The target is a ParB/Sulfiredoxin domain-containing protein from Penicillium. Its binding site has two parts: a helix and adjoining loop with exposed nonpolar side chains, and a helical stretch where a tryptophan and a leucine sit among arginines.

Target sequence: MQRTIFTDNEMQVARERRVKYLGTVKVNIAEIEFEPPLPQDLDLDNLERLRGIFRKQGCRRFEVNHFIPAIVSQDAFEAAVLRAQIRSHDLLNSGEQIPTLKFEKGQLKALHGRHRLQVGSELLAPVERWWTVDLYLNHIGKDLRQSLVEEYSNEKAPTDGEIYWRVRQYEAEQNENSRQRWGKRSRDLRKAREREYGASSKGLMG

The starting design is a three-helix minibinder of 75 residues: MTNEERVERLEEAVELFEEMALDGTATEENLEDDRQRFAEATEEILAAGDKELIRRLFKLFERSYDAIDYIKAQR

A model of the two together, with the target as the first chain:
Amino acid sequence: MQRTIFTDNEMQVARERRVKYLGTVKVNIAEIEFEPPLPQDLDLDNLERLRGIFRKQGCRRFEVNHFIPAIVSQDAFEAAVLRAQIRSHDLLNSGEQIPTLKFEKGQLKALHGRHRLQVGSELLAPVERWWTVDLYLNHIGKDLRQSLVEEYSNEKAPTDGEIYWRVRQYEAEQNENSRQRWGKRSRDLRKAREREYGASSKGLMG
Amino acid sequence: MTNEERVERLEEAVELFEEMALDGTATEENLEDDRQRFAEATEEILAAGDKELIRRLFKLFERSYDAIDYIKAQR
């Protein structure tokens, strides 16, 4: 039996992907931009093909293989989750509800899906003009960027089991991060109390 | 009241809330008040666009939820 050998580069890309993934959210199509903004012309034949498909089947925005990968800065992400009044780890809820985030012009740059968003903006009613976006923190490496574009371009659907384990792993990591932060914070609070009270107990036998 | 003052007051309130969490004395009303304070402060601070204040607000929001998670885990 032959085993697949992973290179150091493949392992590093996988680690970066995990670290840079921020969550999955709904975003108004008007807030999703591409880099470079132009000059790539839209393929008119592909647009007409997609129009036909979407008229028959809908936009299928909840199917994992139709999600749009996008990058965002830390500042933009922080502002968006604050505006929505949600925690960052609520962005990968076990599929019950995908939250909506709002972004300002220039903040959210999609890596793929230009034709789907164009057709979606044409066919969806104004109050329904959103798409499902997988967010990644910006400054991703060249290899990770290429990997993400290839994954989403091929529209490969992960199995239900793969989705389940990805969500559970992300939740576990966020919960552990929260416990570690609280552990440090609670120690700091106890030390502050000790400094306040410790200064008053001296010289009882002097 | 300035937005710097809003963040400072919020930080004081969050620290008191964290102490209640540590002592096991936080009530449901304390949790609701905590959430309401953030809802009230966020609109003004985001509208002003001061990146440093927004970063501080985000860190306080994170601290507050860490305490809430701890409180709920003890129940």

All structures and binding outcomes here are computed predictions, not laboratory measurements. Each trial mutates the current lead, meaning the best design so far, and is compared with it. Among the residues discussed, those numbered 70 or below are the binder's, and those from 75 upward are the target's.

Should F58K be considered a gain-of-binding variant? No, it is predicted to lose binding. On binder helix 3, Phe58 lies against the target's Glu78, Val81 and Leu82. Lysine gives up Val81 and forms a salt bridge with Glu78, while the binder's Arg55 loses its own bridge to that residue. The mutation seems to sacrifice nonpolar packing merely to exchange one charge pair for another, and the starting design remains the current lead.

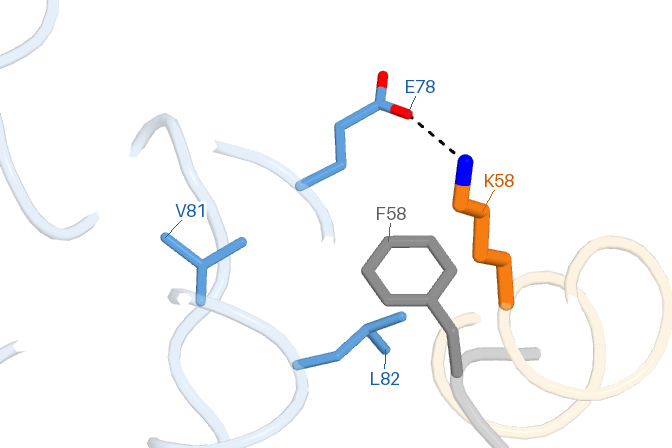
F58K beside target Glu78, Val81 and Leu82, with the old side chain gray, the new one orange and target residues blue. Here and below, any dashes link polar atoms that lie close in one sampled model; only those that persist from model to model count as bonds in the text.

Does the L46F variant bind the target less well than the current lead? Yes, far less well in the prediction. On binder helix 2, either side chain touches the target's Ala79, Leu82 and Arg83. With phenylalanine, however, Thr42 leaves Leu82, Phe58 leaves Val81, and the Arg55 bridge to Glu78 breaks. The larger ring may wedge the helices apart. Leu46 stays.

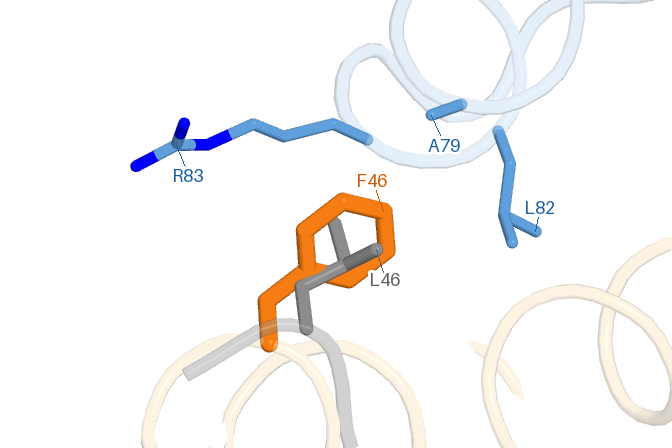
L46F with target Ala79, Leu82 and Arg83.

What does F38H+A67F do to the binder's affinity for the target? It lowers predicted affinity sharply. Beforehand, Phe38 on helix 2 only grazes the target's Gln85, and Ala67 on helix 3 rests against Trp182. The variant cannot be placed reliably on the target, so its contacts are unknown. A ring replacing a small methyl group could cause crowding, but this trial cannot separate the mutations. Neither is kept.

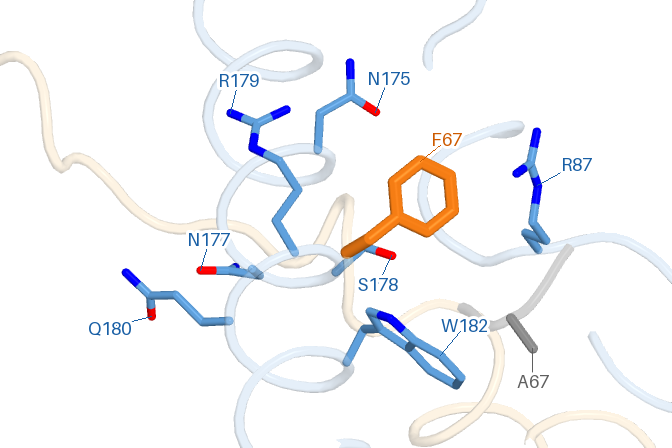
A67F, overlaid on the earlier design's pose, with target Arg87, Ser178, Trp182 and nearby residues.

Should T42S+A67V count as a gain-of-binding variant? Yes, it gains predicted binding and becomes the current lead. On helix 2, Ser42 keeps threonine's hydrogen bond to the target's Gln85 but not its contact with Leu82. Val67 meets Trp182 as alanine does, with more nonpolar surface to offer, and the binder's Ala39 now settles against Gln85. A snugger fit at the tryptophan is plausible, though either mutation could be responsible.

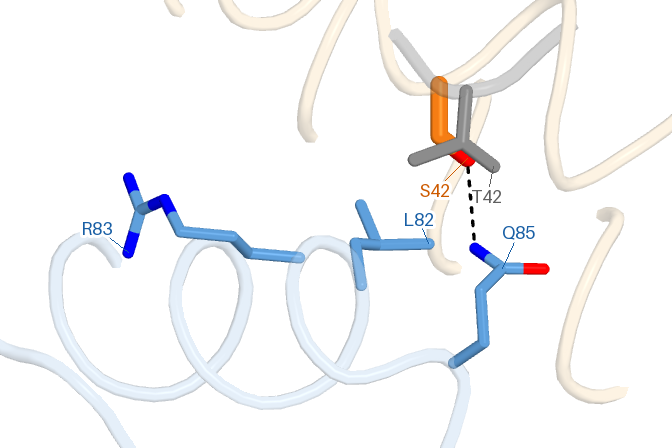
T42S with target Leu82, Arg83 and Gln85.

Does the E19L variant bind less well than the current lead? No, it is predicted to bind better and is carried forward. Glu19 on helix 1 makes a salt bridge and a backbone hydrogen bond with the target's Arg193. Leucine trades these for packing against Leu189, while the binder's Glu15 gains contact with Leu189 and Leu22 with Trp182. Covering this nonpolar patch appears to be worth more than the charge pair.

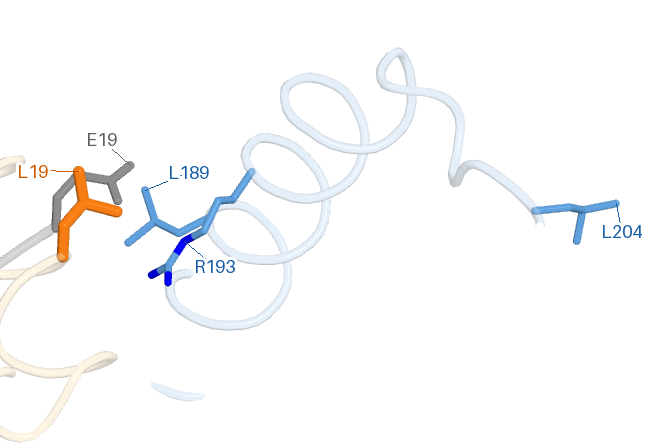
E19L with target Leu189, Arg193 and Leu204.

What does L19Y+S42Y do to affinity? It lowers computed affinity greatly, and the pair is dropped. Tyr19 still touches the target's Leu189, adding a hydrogen bond to its backbone and contact with Arg193. Tyr42 abandons Gln85 to lie against Leu82 and Arg83, hydrogen bonding to the latter. Meanwhile, Ala39 loses Gln85 and Leu46 loses Leu82. One or both bulky rings may be making new contacts at the expense of the surrounding fit.

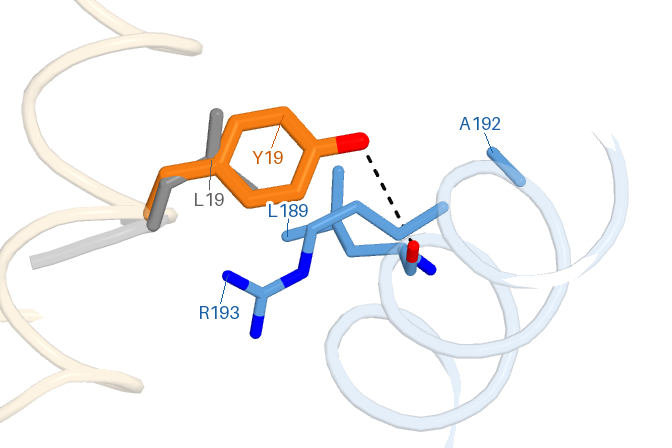
L19Y with target Leu189, Ala192 and Arg193.

Is F61N a gain-of-binding variant? Yes, it gains binding in the model and becomes the current lead. Phe61 on helix 3 presses against the target's Leu82, Gln85 and Ile86. Asparagine retains Leu82 and hydrogen bonds to the backbone of Ile86. The neighbouring binder residue, Glu62, gives up packing with Arg181 and engages Arg87 and the Ser88 backbone. A small amide probably suits the loop's exposed backbone better than a ring that cannot make such a bond.

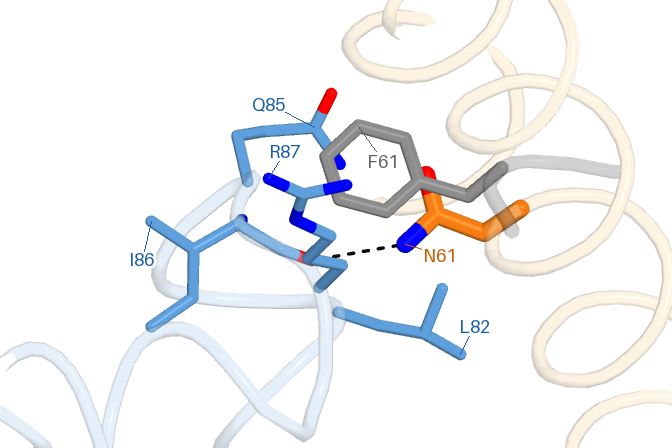
F61N with target Leu82, Gln85, Ile86 and Arg87.

Does the L57I variant bind less well than the current lead? No, it is expected to bind about as well. Both isomers reach the target's Leu82 from helix 3, so the position of the branch seems unimportant. The hydrogen bond from the binder's Arg35 to Gln85 disappears without evident cost. Since nothing improves, Leu57 stays.

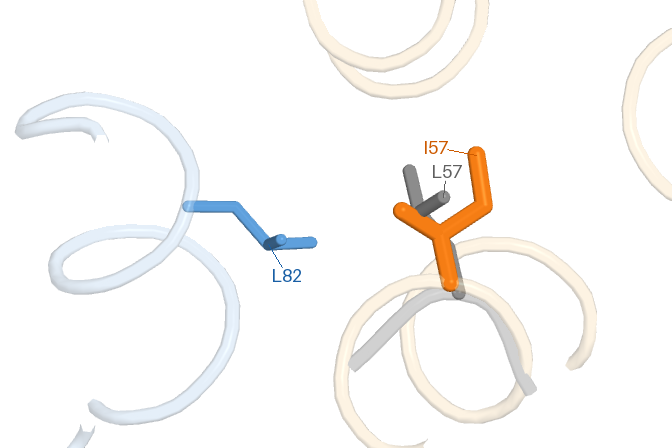
L57I with target Leu82.

What does A39Q do to the binder's affinity? Nothing meaningful; predicted affinity holds steady, and Ala39 remains. Either residue sits against the target's Gln85 from helix 2 and makes a backbone hydrogen bond with it. Such a bond needs no particular side chain, and the longer glutamine finds no new partner.

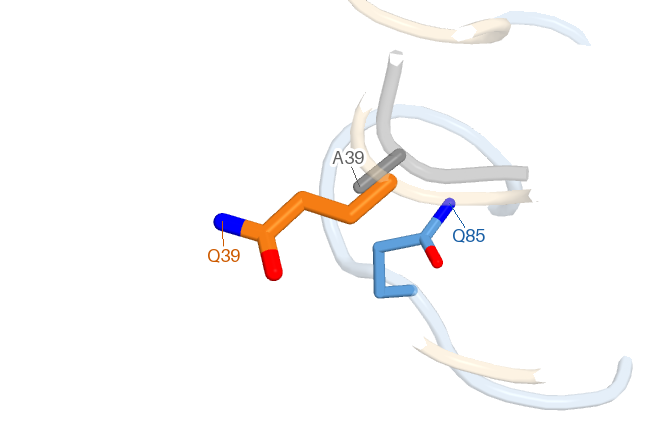
A39Q with target Gln85.

Should S42G be considered a gain-of-binding variant? No, the predicted effect is neutral. Glycine loses serine's hydrogen bond to the target's Gln85 and makes no lasting contact of its own. The binder's Arg35 and Ala39 also let go of Gln85. These interactions apparently contribute little, perhaps because water can satisfy the same polar groups. Ser42 is retained.

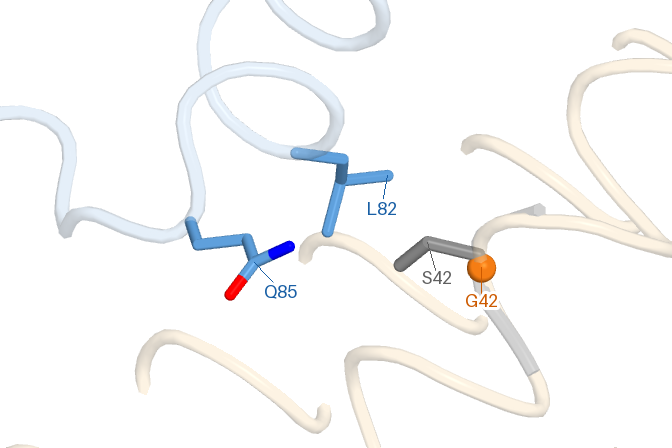
S42G with target Leu82 and Gln85.

Does L46D+Y70L bind less well than the current lead? Yes, its modelled binding is weaker, and it is set aside. Asp46 replaces leucine's packing against the target's Ala79, Leu82 and Arg83 with a salt bridge to Arg83. On helix 3, Leu70 touches Trp182 as tyrosine does, although the binder's Ala21 loses that tryptophan. Putting a charge on a nonpolar patch is a likely cost, but removing the aromatic ring may also matter.

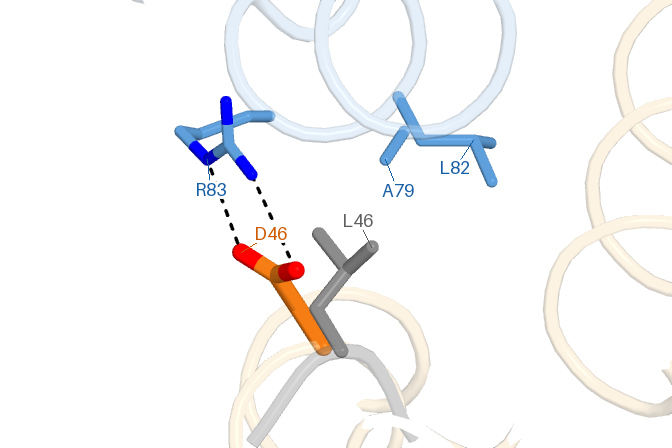
L46D with target Ala79, Leu82 and Arg83.

What does F38H alone do to affinity? Predicted affinity hardly moves, so Phe38 stays. Histidine, like phenylalanine, only brushes the target's Gln85. This points toward A67F as the source of the earlier pair's large loss, with the caution that the current lead has changed since then.

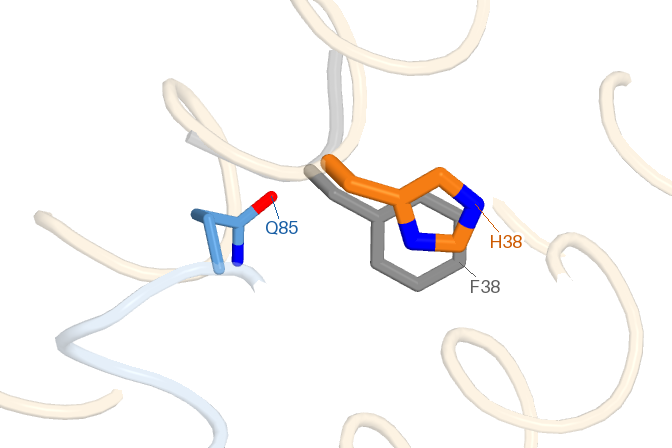
F38H with target Gln85.

Should L22K+R35K count as a gain-of-binding variant? No, it is predicted to lose binding and is not kept. Leu22 on helix 1 leans on the target's Arg190, whereas lysine finds no stable partner. On helix 2, Lys35 lacks arginine's hydrogen bond to Gln85. The binder's Glu18 also parts from Trp182 and Arg185. Because other trials lose the Arg35 bond harmlessly, suspicion falls on placing positive Lys22 near target arginines, though that mutation is not tested alone.

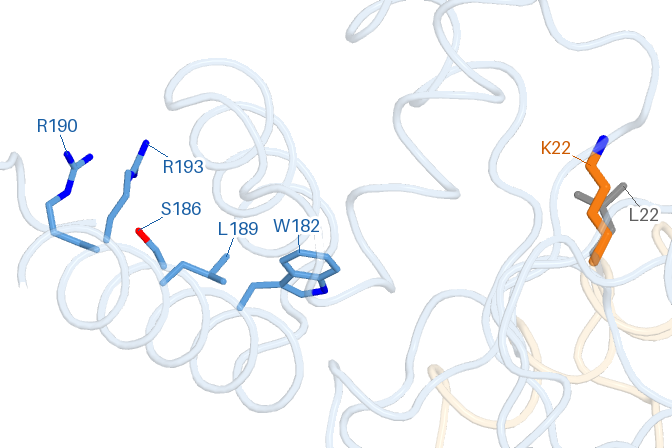
L22K with target Trp182, Ser186, Leu189, Arg190 and Arg193.

Does the S42N variant bind less well than the current lead? No, about equally well in the prediction. In place of serine's bond to the target's Gln85, asparagine touches Leu82 and hydrogen bonds to its backbone, while Arg35 and Ala39 release Gln85. Together with the glycine result, this suggests that position 42 accepts various small residues. The current lead is unchanged.

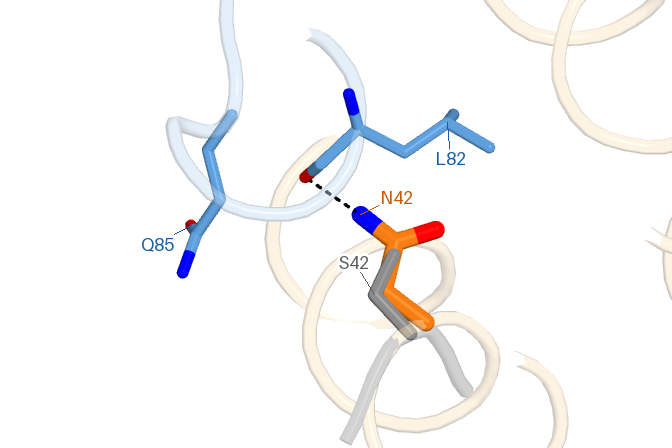
S42N with target Leu82 and Gln85.

What does L22V do to affinity for the target? Computed affinity stays level, and Leu22 remains. Leucine contacts the target's Arg190, while valine touches Trp182, Ser186 and Leu189 as well. Either nonpolar side chain seems adequate, and a wider spread of contacts need not mean stronger predicted binding.

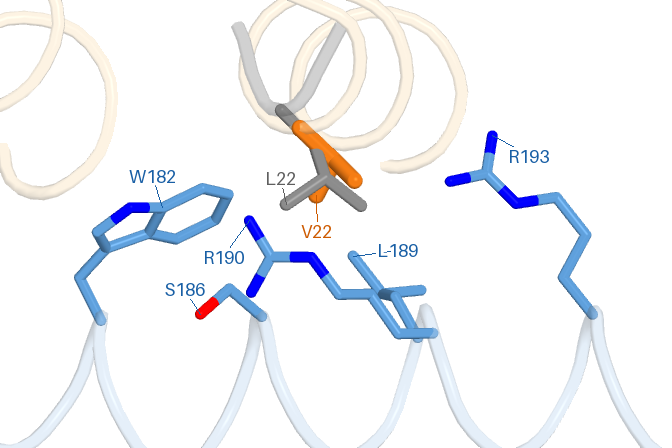
L22V with target Trp182, Ser186, Leu189, Arg190 and Arg193.

Is L19I+L57V a gain-of-binding variant? No, modelled binding is about the same, and neither mutation is adopted. Val57 preserves leucine's contact with the target's Leu82, but Ile19 leaves Leu189 and only skims Arg193. The contacts do not explain why this costs nothing. The earlier benefit of E19L may therefore owe as much to removing glutamate as to touching Leu189.

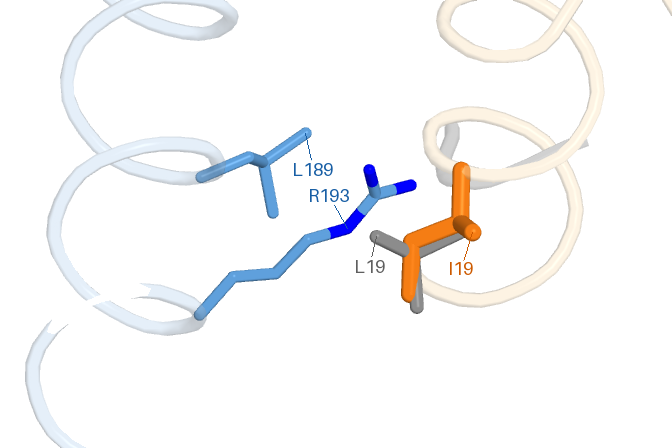
L19I with target Leu189 and Arg193.

Does E18A+K51R bind less well than the current lead? Yes, it is predicted to bind less well and is discarded. Glu18 on helix 1 lies along the target's Trp182, Arg185 and Leu189 and forms a salt bridge with Arg185. Alanine keeps none of this, and the binder's Leu19, Ala21 and Leu22 lose their packing too. On helix 3, Arg51 preserves lysine's salt bridge to Asp75, making E18A the likelier cause, although the pair cannot prove it.

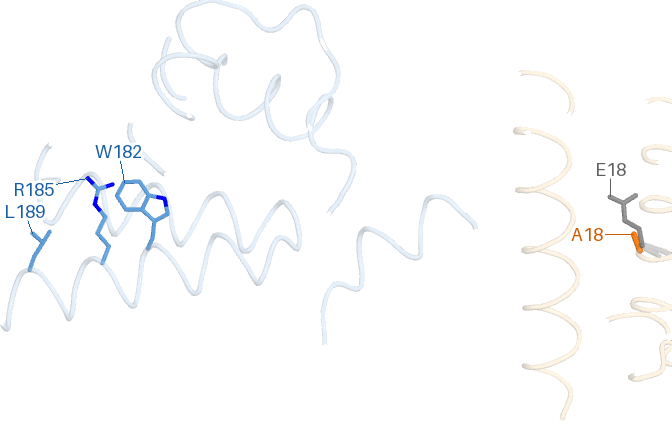
E18A with target Trp182, Arg185 and Leu189.

The best design overall carries E19L+T42S+F61N+A67V. It is predicted to bind far better than the starting design, with a confidently modelled interface.

Final sequence: MTNEERVERLEEAVELFELMALDGTATEENLEDDRQRFAEASEEILAAGDKELIRRLFKLNERSYDVIDYIKAQR

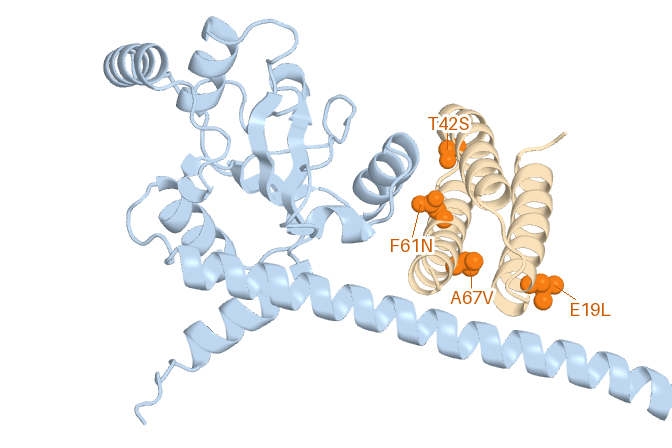
The final complex, with the target pale blue, the binder pale orange and side chains that differ from the start as orange spheres.

The predictions favor a binder that covers both nonpolar patches on this target. Around the target's Leu82, that means leucine at binder position 46, phenylalanine at 58 and a branched aliphatic residue at 57. Around Trp182 and Leu189, the favored arrangement has aliphatic side chains at 19 and 22, alongside Ala21, Val67 and Tyr70, with Glu18 reaching Arg185.

At the target's loop, asparagine is favored over phenylalanine at binder position 61, where it can bond to the backbone, with Glu62 and Tyr65 close by. Small residues suffice at 42, and the hydrogen bonds from helix 2 to Gln85 appear dispensable. Complementary charges complete the modelled interface, pairing binder Asp23, Asp66 and Asp69 with target arginines, and binder Lys51 and Arg55 with target acids, though none is tested alone.

The predictions disfavor phenylalanine at 46 and lysine at 58. Less certainly, since the evidence comes from paired mutations, they also argue against a large ring at 67, tyrosines at 19 and 42 together, lysine at 22, aspartate at 46 and trimming Glu18 to alanine.